Side-chain replacements in a nanobody designed against a Rhizobium meliloti DUF4142 protein

The starting design was a 117-residue nanobody (VHH) modelled against two helices and the connecting loop of a DUF4142 domain-containing protein from Rhizobium meliloti. All structures and binding changes were computed, and none was measured experimentally.

Target: MDEKHAAELEKLRNAQGEQFDAAYVQAQLAAHQEALKLLQTYAQGGDSEPLKAHAAKTAPVVQGHLEHAQKLSGG

Starting design: QVQLQESGGGLVEAGGSLRLSCLGSGLVSSIVVMGWFRQAPGKEREFVASIIIITGNTNYADSVKGRFTISRDNAKNTVYLQMSSLKPEDTAVYYCAGALRSGRTVWGQGTQVTVSS

Computed backbone of the complex, before any changes:
């Protein structure tokens, strides 16, 4: 997940406040959590070193964006 | 089963541009990372570029940074490699690779790119 995607999710939540569709937001958060899990799994067990390295490099960035978005959602 | 098919290779003059495509079929939802690799005669296969399918985050080999762009169209199950400012040393068979959630990597059959001087 790139920084722009995380920022867009944050803007949607802020613009809609507490009345925003909670199911939509939770689905987006769940999808990003699944993406993080897949990246971490491939980074540990994948059989292509360059693709493992890319997954490993990206996973912490996705984790940071996800944690920030979760704090804004009250979590 | 995931299958990858490259297209778009050919002969191009130095300084020119070419766009490669990689079409995925089968269980494409199992692909986590897509990449391009290349192999010149007598050399080992080397990494060119990769993209995280879910996020769009990209990575490039230093030798192609600034000249090549990897992108995706998830609706078409296709990943592209836009090659610009091509050099004779870019001549190689280009392979599409898909990193599966299982930890395996699936490869296409390759497409020849030849850059003439």

Residues were numbered sequentially along each chain. The binder's CDR2 lay against target A35, L39, H54 and T58, while framework residues F37 and F47 covered target P50. CDR1 met target L38, and CDR3 rested on target L38, Y42 and L51 and hydrogen-bonded to target D47 in the loop. Each variant was made from and compared with the reference, the best design up to that point.

(1) S50G, in CDR2, was predicted to impair binding. The serine had hydrogen-bonded to target H54, and glycine has no hydroxyl to offer. Loss of that bond was a plausible cause, although the variant could not be placed reliably on the target. The starting design remained the reference.

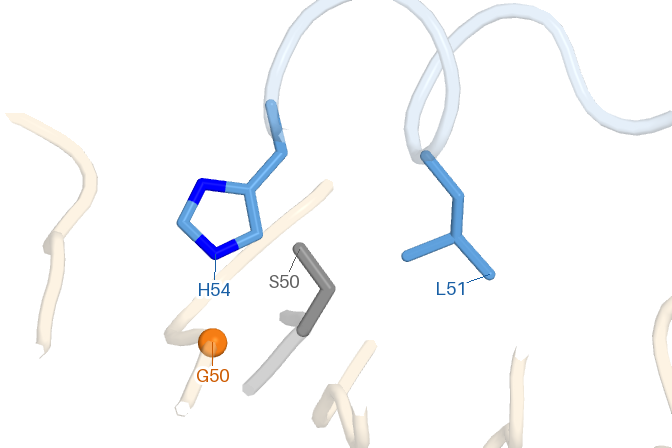
S50G beside target L51 and H54, with the old side chain in gray, the new in orange and target residues in blue. Throughout, dashed lines are the polar contacts of just the one model drawn; the text counts only contacts that most of the models share.

(2) I51H+T55S+G103M left predicted binding about the same and was not kept. In a shifted pose, binder M103 lay against target T41 and Y42 and retained the backbone bond to target D47, while S55 reached target H32. Binder H51 made no consistent contact, and I52 lost target L39 and H54, so gains and losses may have cancelled.

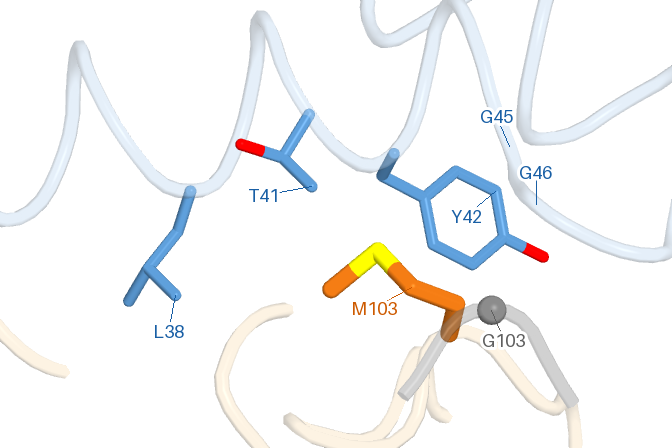
G103M with target L38, T41, Y42, G45 and G46.

(3) R101P, in CDR3, gave stronger predicted binding and became the reference. Proline rested on target L38 as arginine had, while binder I54 gained target H32 and A99 lost target L51. A compact, uncharged ring may have suited the leucine better or stiffened the binder's loop.

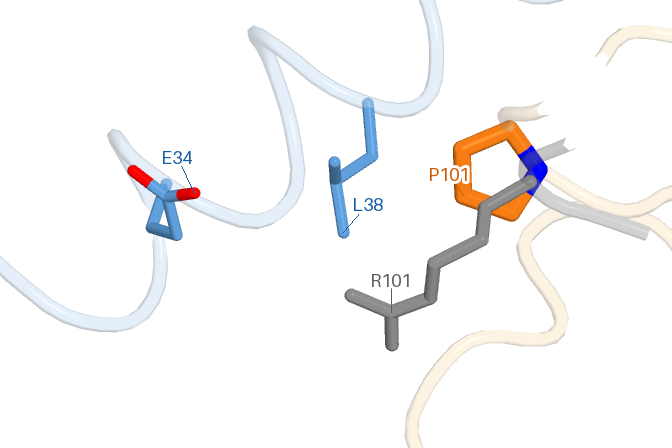
R101P with target E34 and L38.

(4) With I52N+A99V+P101H, predicted binding was far weaker, and the variant was dropped. No dependable pose emerged. In the reference, binder I52 had contacted target L39, H54 and T58, A99 target Y42, and P101 target L38. Polarity at 52, crowding at 99 or loss of the proline could each have contributed.

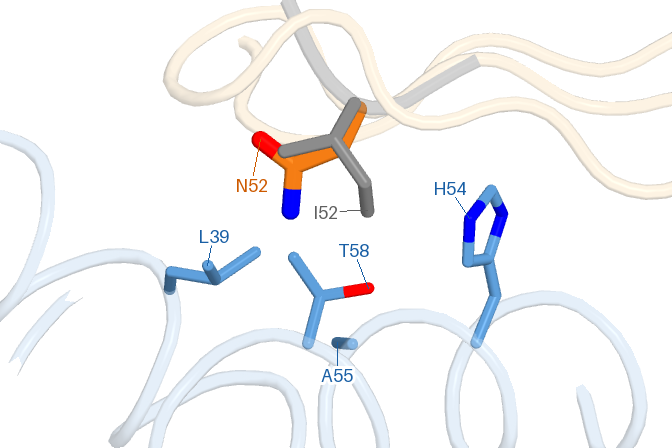
I52N laid onto the reference pose, with target L39, H54, A55 and T58.

(5) I52L+G103H weakened predicted binding and was set aside. Binder H103 added packing against target T41 and G45 and a hydrogen bond to the T41 backbone. L52 kept the isoleucine's partners, but binder N57 lost its bond to target T58, and CDR1 lost packing on target Y42 and L51. Leucine's different branching may have unsettled its neighbours, though neither replacement was tested alone.

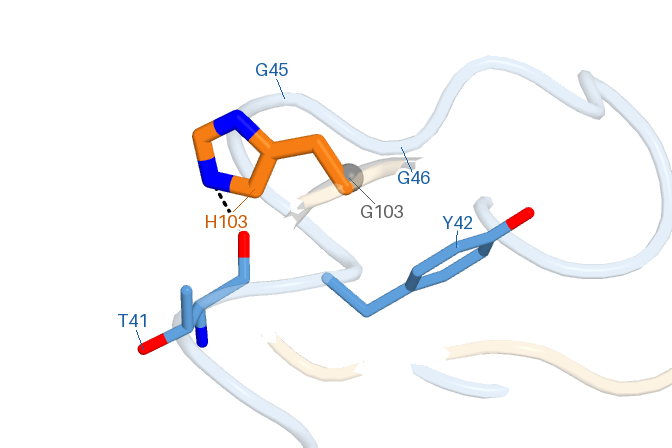
G103H with target T41, Y42, G45 and G46.

(6) V28T made no appreciable difference to predicted binding, and the reference stood. Neither side chain at this CDR1 position engaged the target consistently, which probably explained the tolerance, although binder V32 lost contact with target L39.

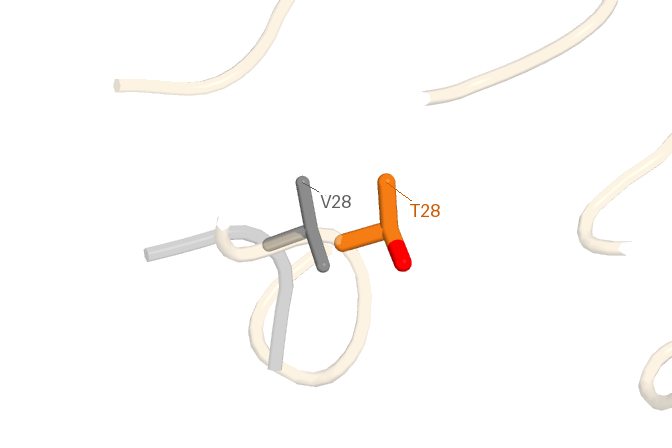
V28T, with no target residue near enough to draw.

(7) I52L+I54H+P101M was predicted to impair binding and was not adopted. Binder L52 and M101 kept their predecessors' partners, but whereas I54 had packed against target H32 and A35, histidine only grazed target A35 and L38. Poorer nonpolar packing there was one possible cause, and I52L, shared with variant 5, was another.

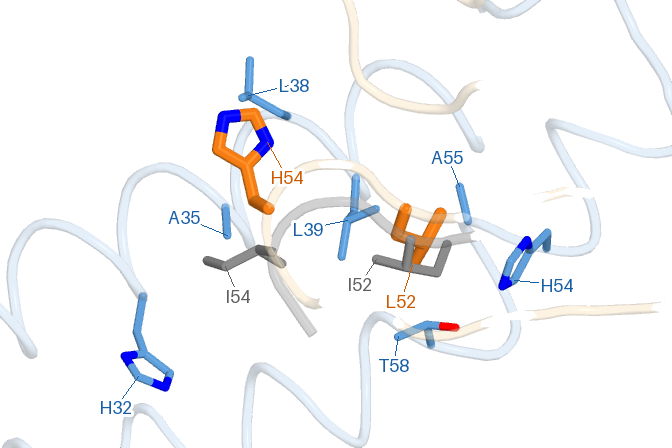
I52L and I54H with target H32, A35, L38, L39, H54, A55 and T58.

(8) After L100M, predicted binding was essentially unchanged, so leucine stayed. Both side chains merely brushed target Y42, suggesting that this CDR3 position contributed little directly. Elsewhere, binder N59 gained a hydrogen bond to target K57, while N57 lost its bond to target T58.

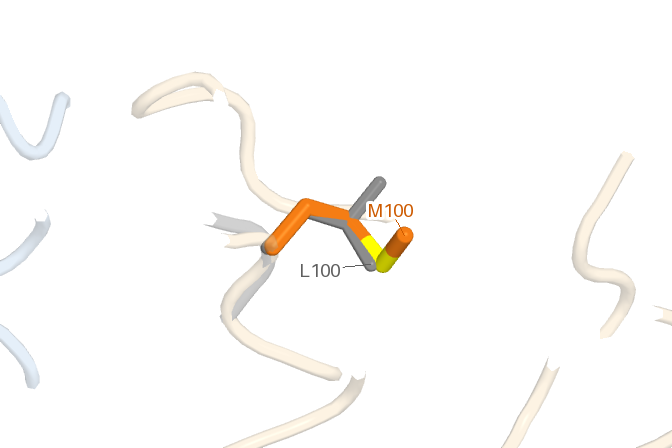
L100M, with no target residue near enough to draw.

(9) I52V+A99S+G103H was predicted to improve binding, and all three replacements were carried forward. Binder V52 retained target L39, H54 and T58 with less bulk, and S99 stayed against target Y42. H103 again packed against target T41 and G45 and bonded to the T41 backbone. Binder V33 also gained target A55, and N59 bonded to target K57. Since variant 5 had the same histidine contacts, the difference between the two pointed to V52, S99 or both.

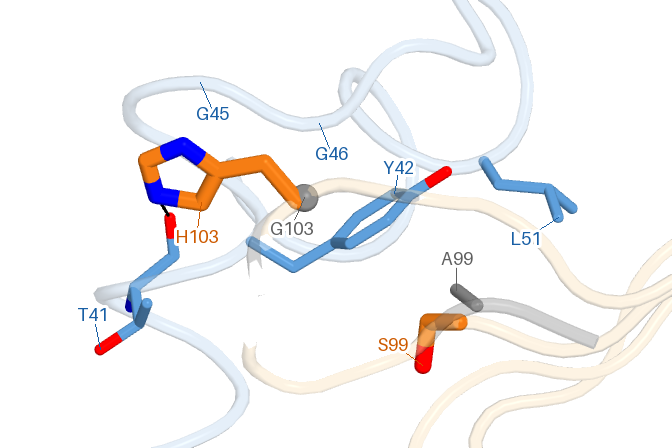
G103H and A99S with target T41, Y42, G45, G46 and L51.

(10) S30L+A97I+S99W made predicted binding far weaker and was discarded. The variant had no reliable placement. All three replacements added bulk, but binder S30 and A97 had only skimmed target L38 and L51, respectively, whereas S99 sat directly against target Y42. Tryptophan may have found no room there, though its effect was not isolated.

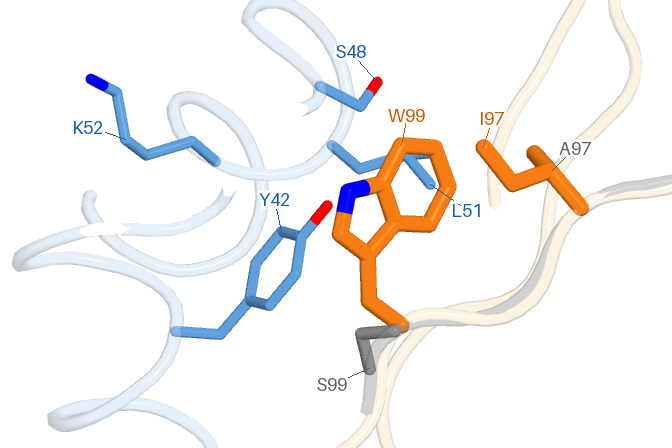
S99W and A97I laid onto the reference pose, with target Y42, S48, L51 and K52.

(11) T58I+S99Y was predicted to impair binding severely, leaving the reference in place. Again the pose was too uncertain to show new contacts. Binder T58 had made only marginal contact with target H54, so, taken with variants 4 and 10, the result suggested that position 99 had space for only a small side chain.

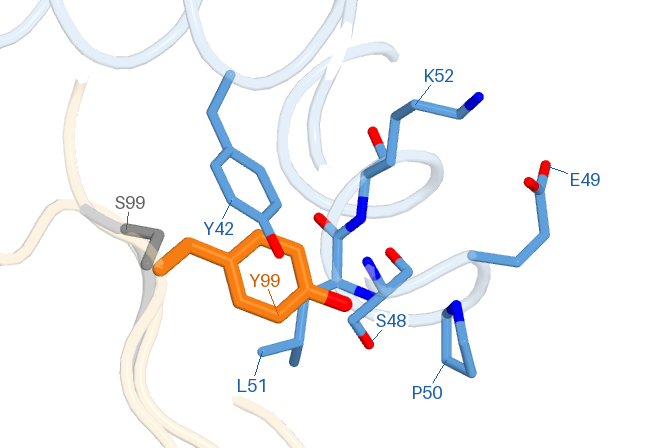
S99Y laid onto the reference pose, with target Y42, S48, E49, P50, L51 and K52.

(12) V32A+H103Q strengthened predicted binding and supplied the new reference. Binder A32 still touched target L38 and L39, and Q103 reproduced the histidine's interactions with target T41, G45 and D47. The contacts therefore did not explain the gain, and neither replacement could be credited alone.

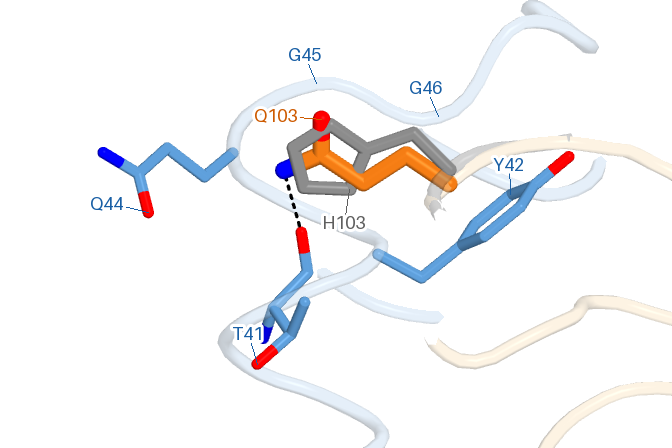
H103Q with target T41, Y42, Q44, G45 and G46.

(13) S29D+I51V had no clear effect on predicted binding and was not retained. Before and after, binder position 29 only grazed target L38, and position 51 target H54. Both were apparently peripheral enough to accept an added charge or a shorter side chain.

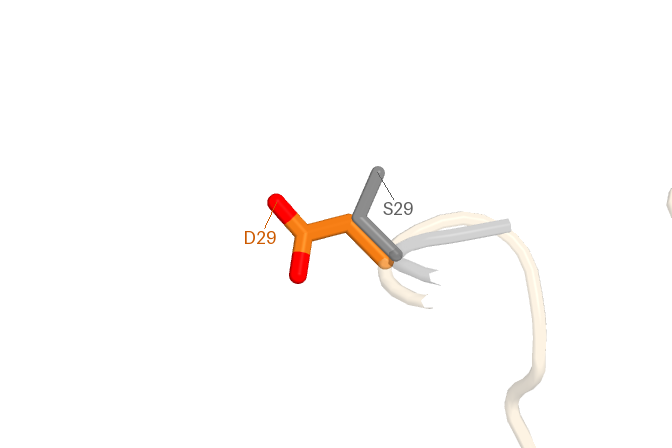
S29D, with no target residue near enough to draw.

(14) For I54A+S99A+Q103G, predicted binding was weaker, and the reference was kept. Binder I54 had covered target A31, H32 and A35, but alanine scarcely reached A35. G103 preserved the backbone bond to target D47 but gave up target T41 and G45, and neighbouring R104 lost its salt bridge to D47. Binder A99 still met target Y42, making the truncations at 54 and 103 the likelier causes.

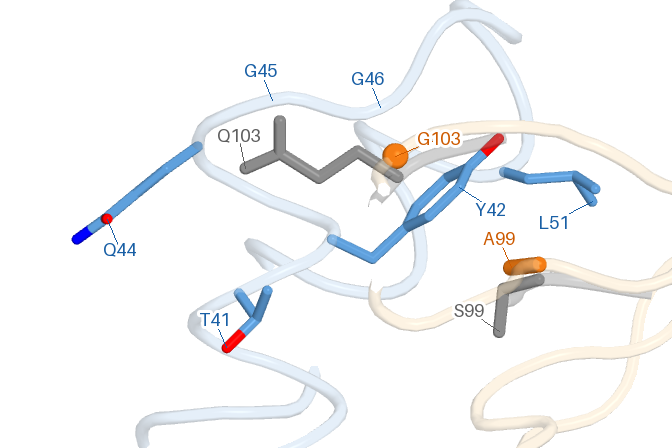
Q103G and S99A with target T41, Y42, Q44, G45, G46 and L51.

(15) G35Y, in CDR1, greatly weakened predicted binding and was rejected. Glycine had hardly touched target L51, whereas tyrosine packed against target L51 and H54 and hydrogen-bonded to the latter. However, the pose moved, separating binder A32 from target L39 and V33 from target L51 and H54. The ring seemed to make its contacts by displacing existing ones.

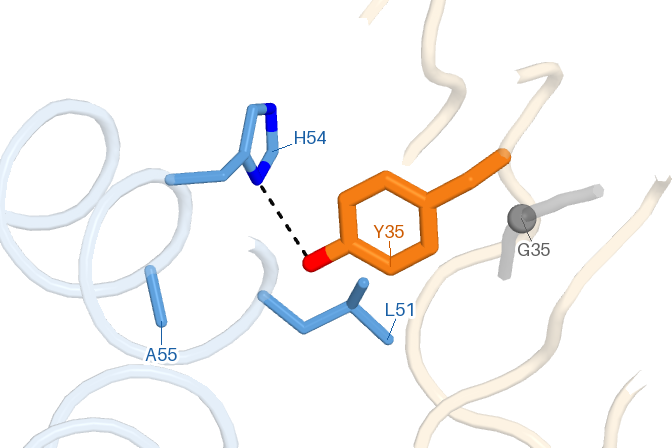
G35Y with target L51, H54 and A55.

(16) V33L+G35N+I54E gave much weaker predicted binding and was not carried forward. Binder L33 added target L39 and N35 pressed on target L51, but E54 made only glancing contact with target A31 and A35, whose methyl groups offer a charge no partner. Binder S50 and V52 both lost their hold on target H54, and F47 moved there from target P50. Crowding in CDR1, the glutamate or both may have been responsible.

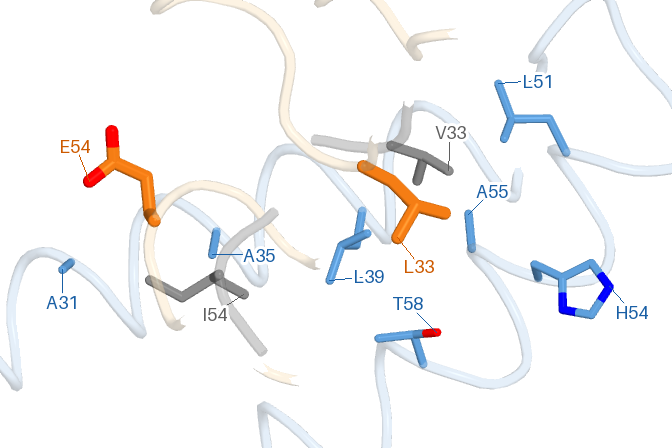
V33L and I54E with target A31, A35, L39, L51, H54, A55 and T58.

The best design overall was variant 12, which carried V32A+I52V+A99S+R101P+G103Q relative to the start. Its predicted binding was far stronger than the starting design's, and its interface was modelled with confidence.

Final design: QVQLQESGGGLVEAGGSLRLSCLGSGLVSSIAVMGWFRQAPGKEREFVASIVIITGNTNYADSVKGRFTISRDNAKNTVYLQMSSLKPEDTAVYYCAGSLPSQRTVWGQGTQVTVSS

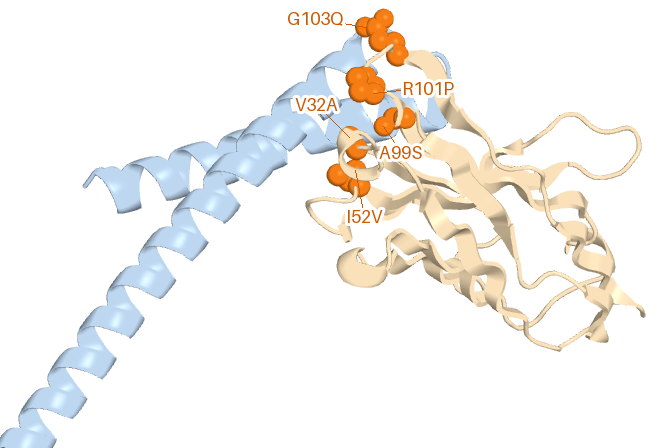
The final complex, with the target pale blue, the binder pale orange and side chains that differ from the start as orange spheres.

Along the target's helices, the predictions favored compact nonpolar binder residues: A32 and P101 on target L38, V33 on target L51, H54 and A55, V52 on target L39, H54 and T58, and I54 on target A31, H32 and A35. Framework F37 and F47, never varied, covered target P50, and binder S50 and the N57 backbone hydrogen-bonded to target H54. Near the target's loop, the favored combination placed a small residue at binder position 99 against target Y42 and a polar one at 103 long enough to reach the target T41 backbone, with R104 and T105 engaging target D47. Of the retained replacements, only R101P was shown to help on its own.

The predictions disfavored removing the hydroxyl at binder position 50 and enlarging G35. On the evidence of combined replacements, they also disfavored anything larger than serine at 99, leucine or asparagine at 52, and small, polar or charged residues at 54. Changes at peripheral positions 28, 29, 51 and 100 offered little, and added contacts did not improve predicted binding when they came with a shift in the pose.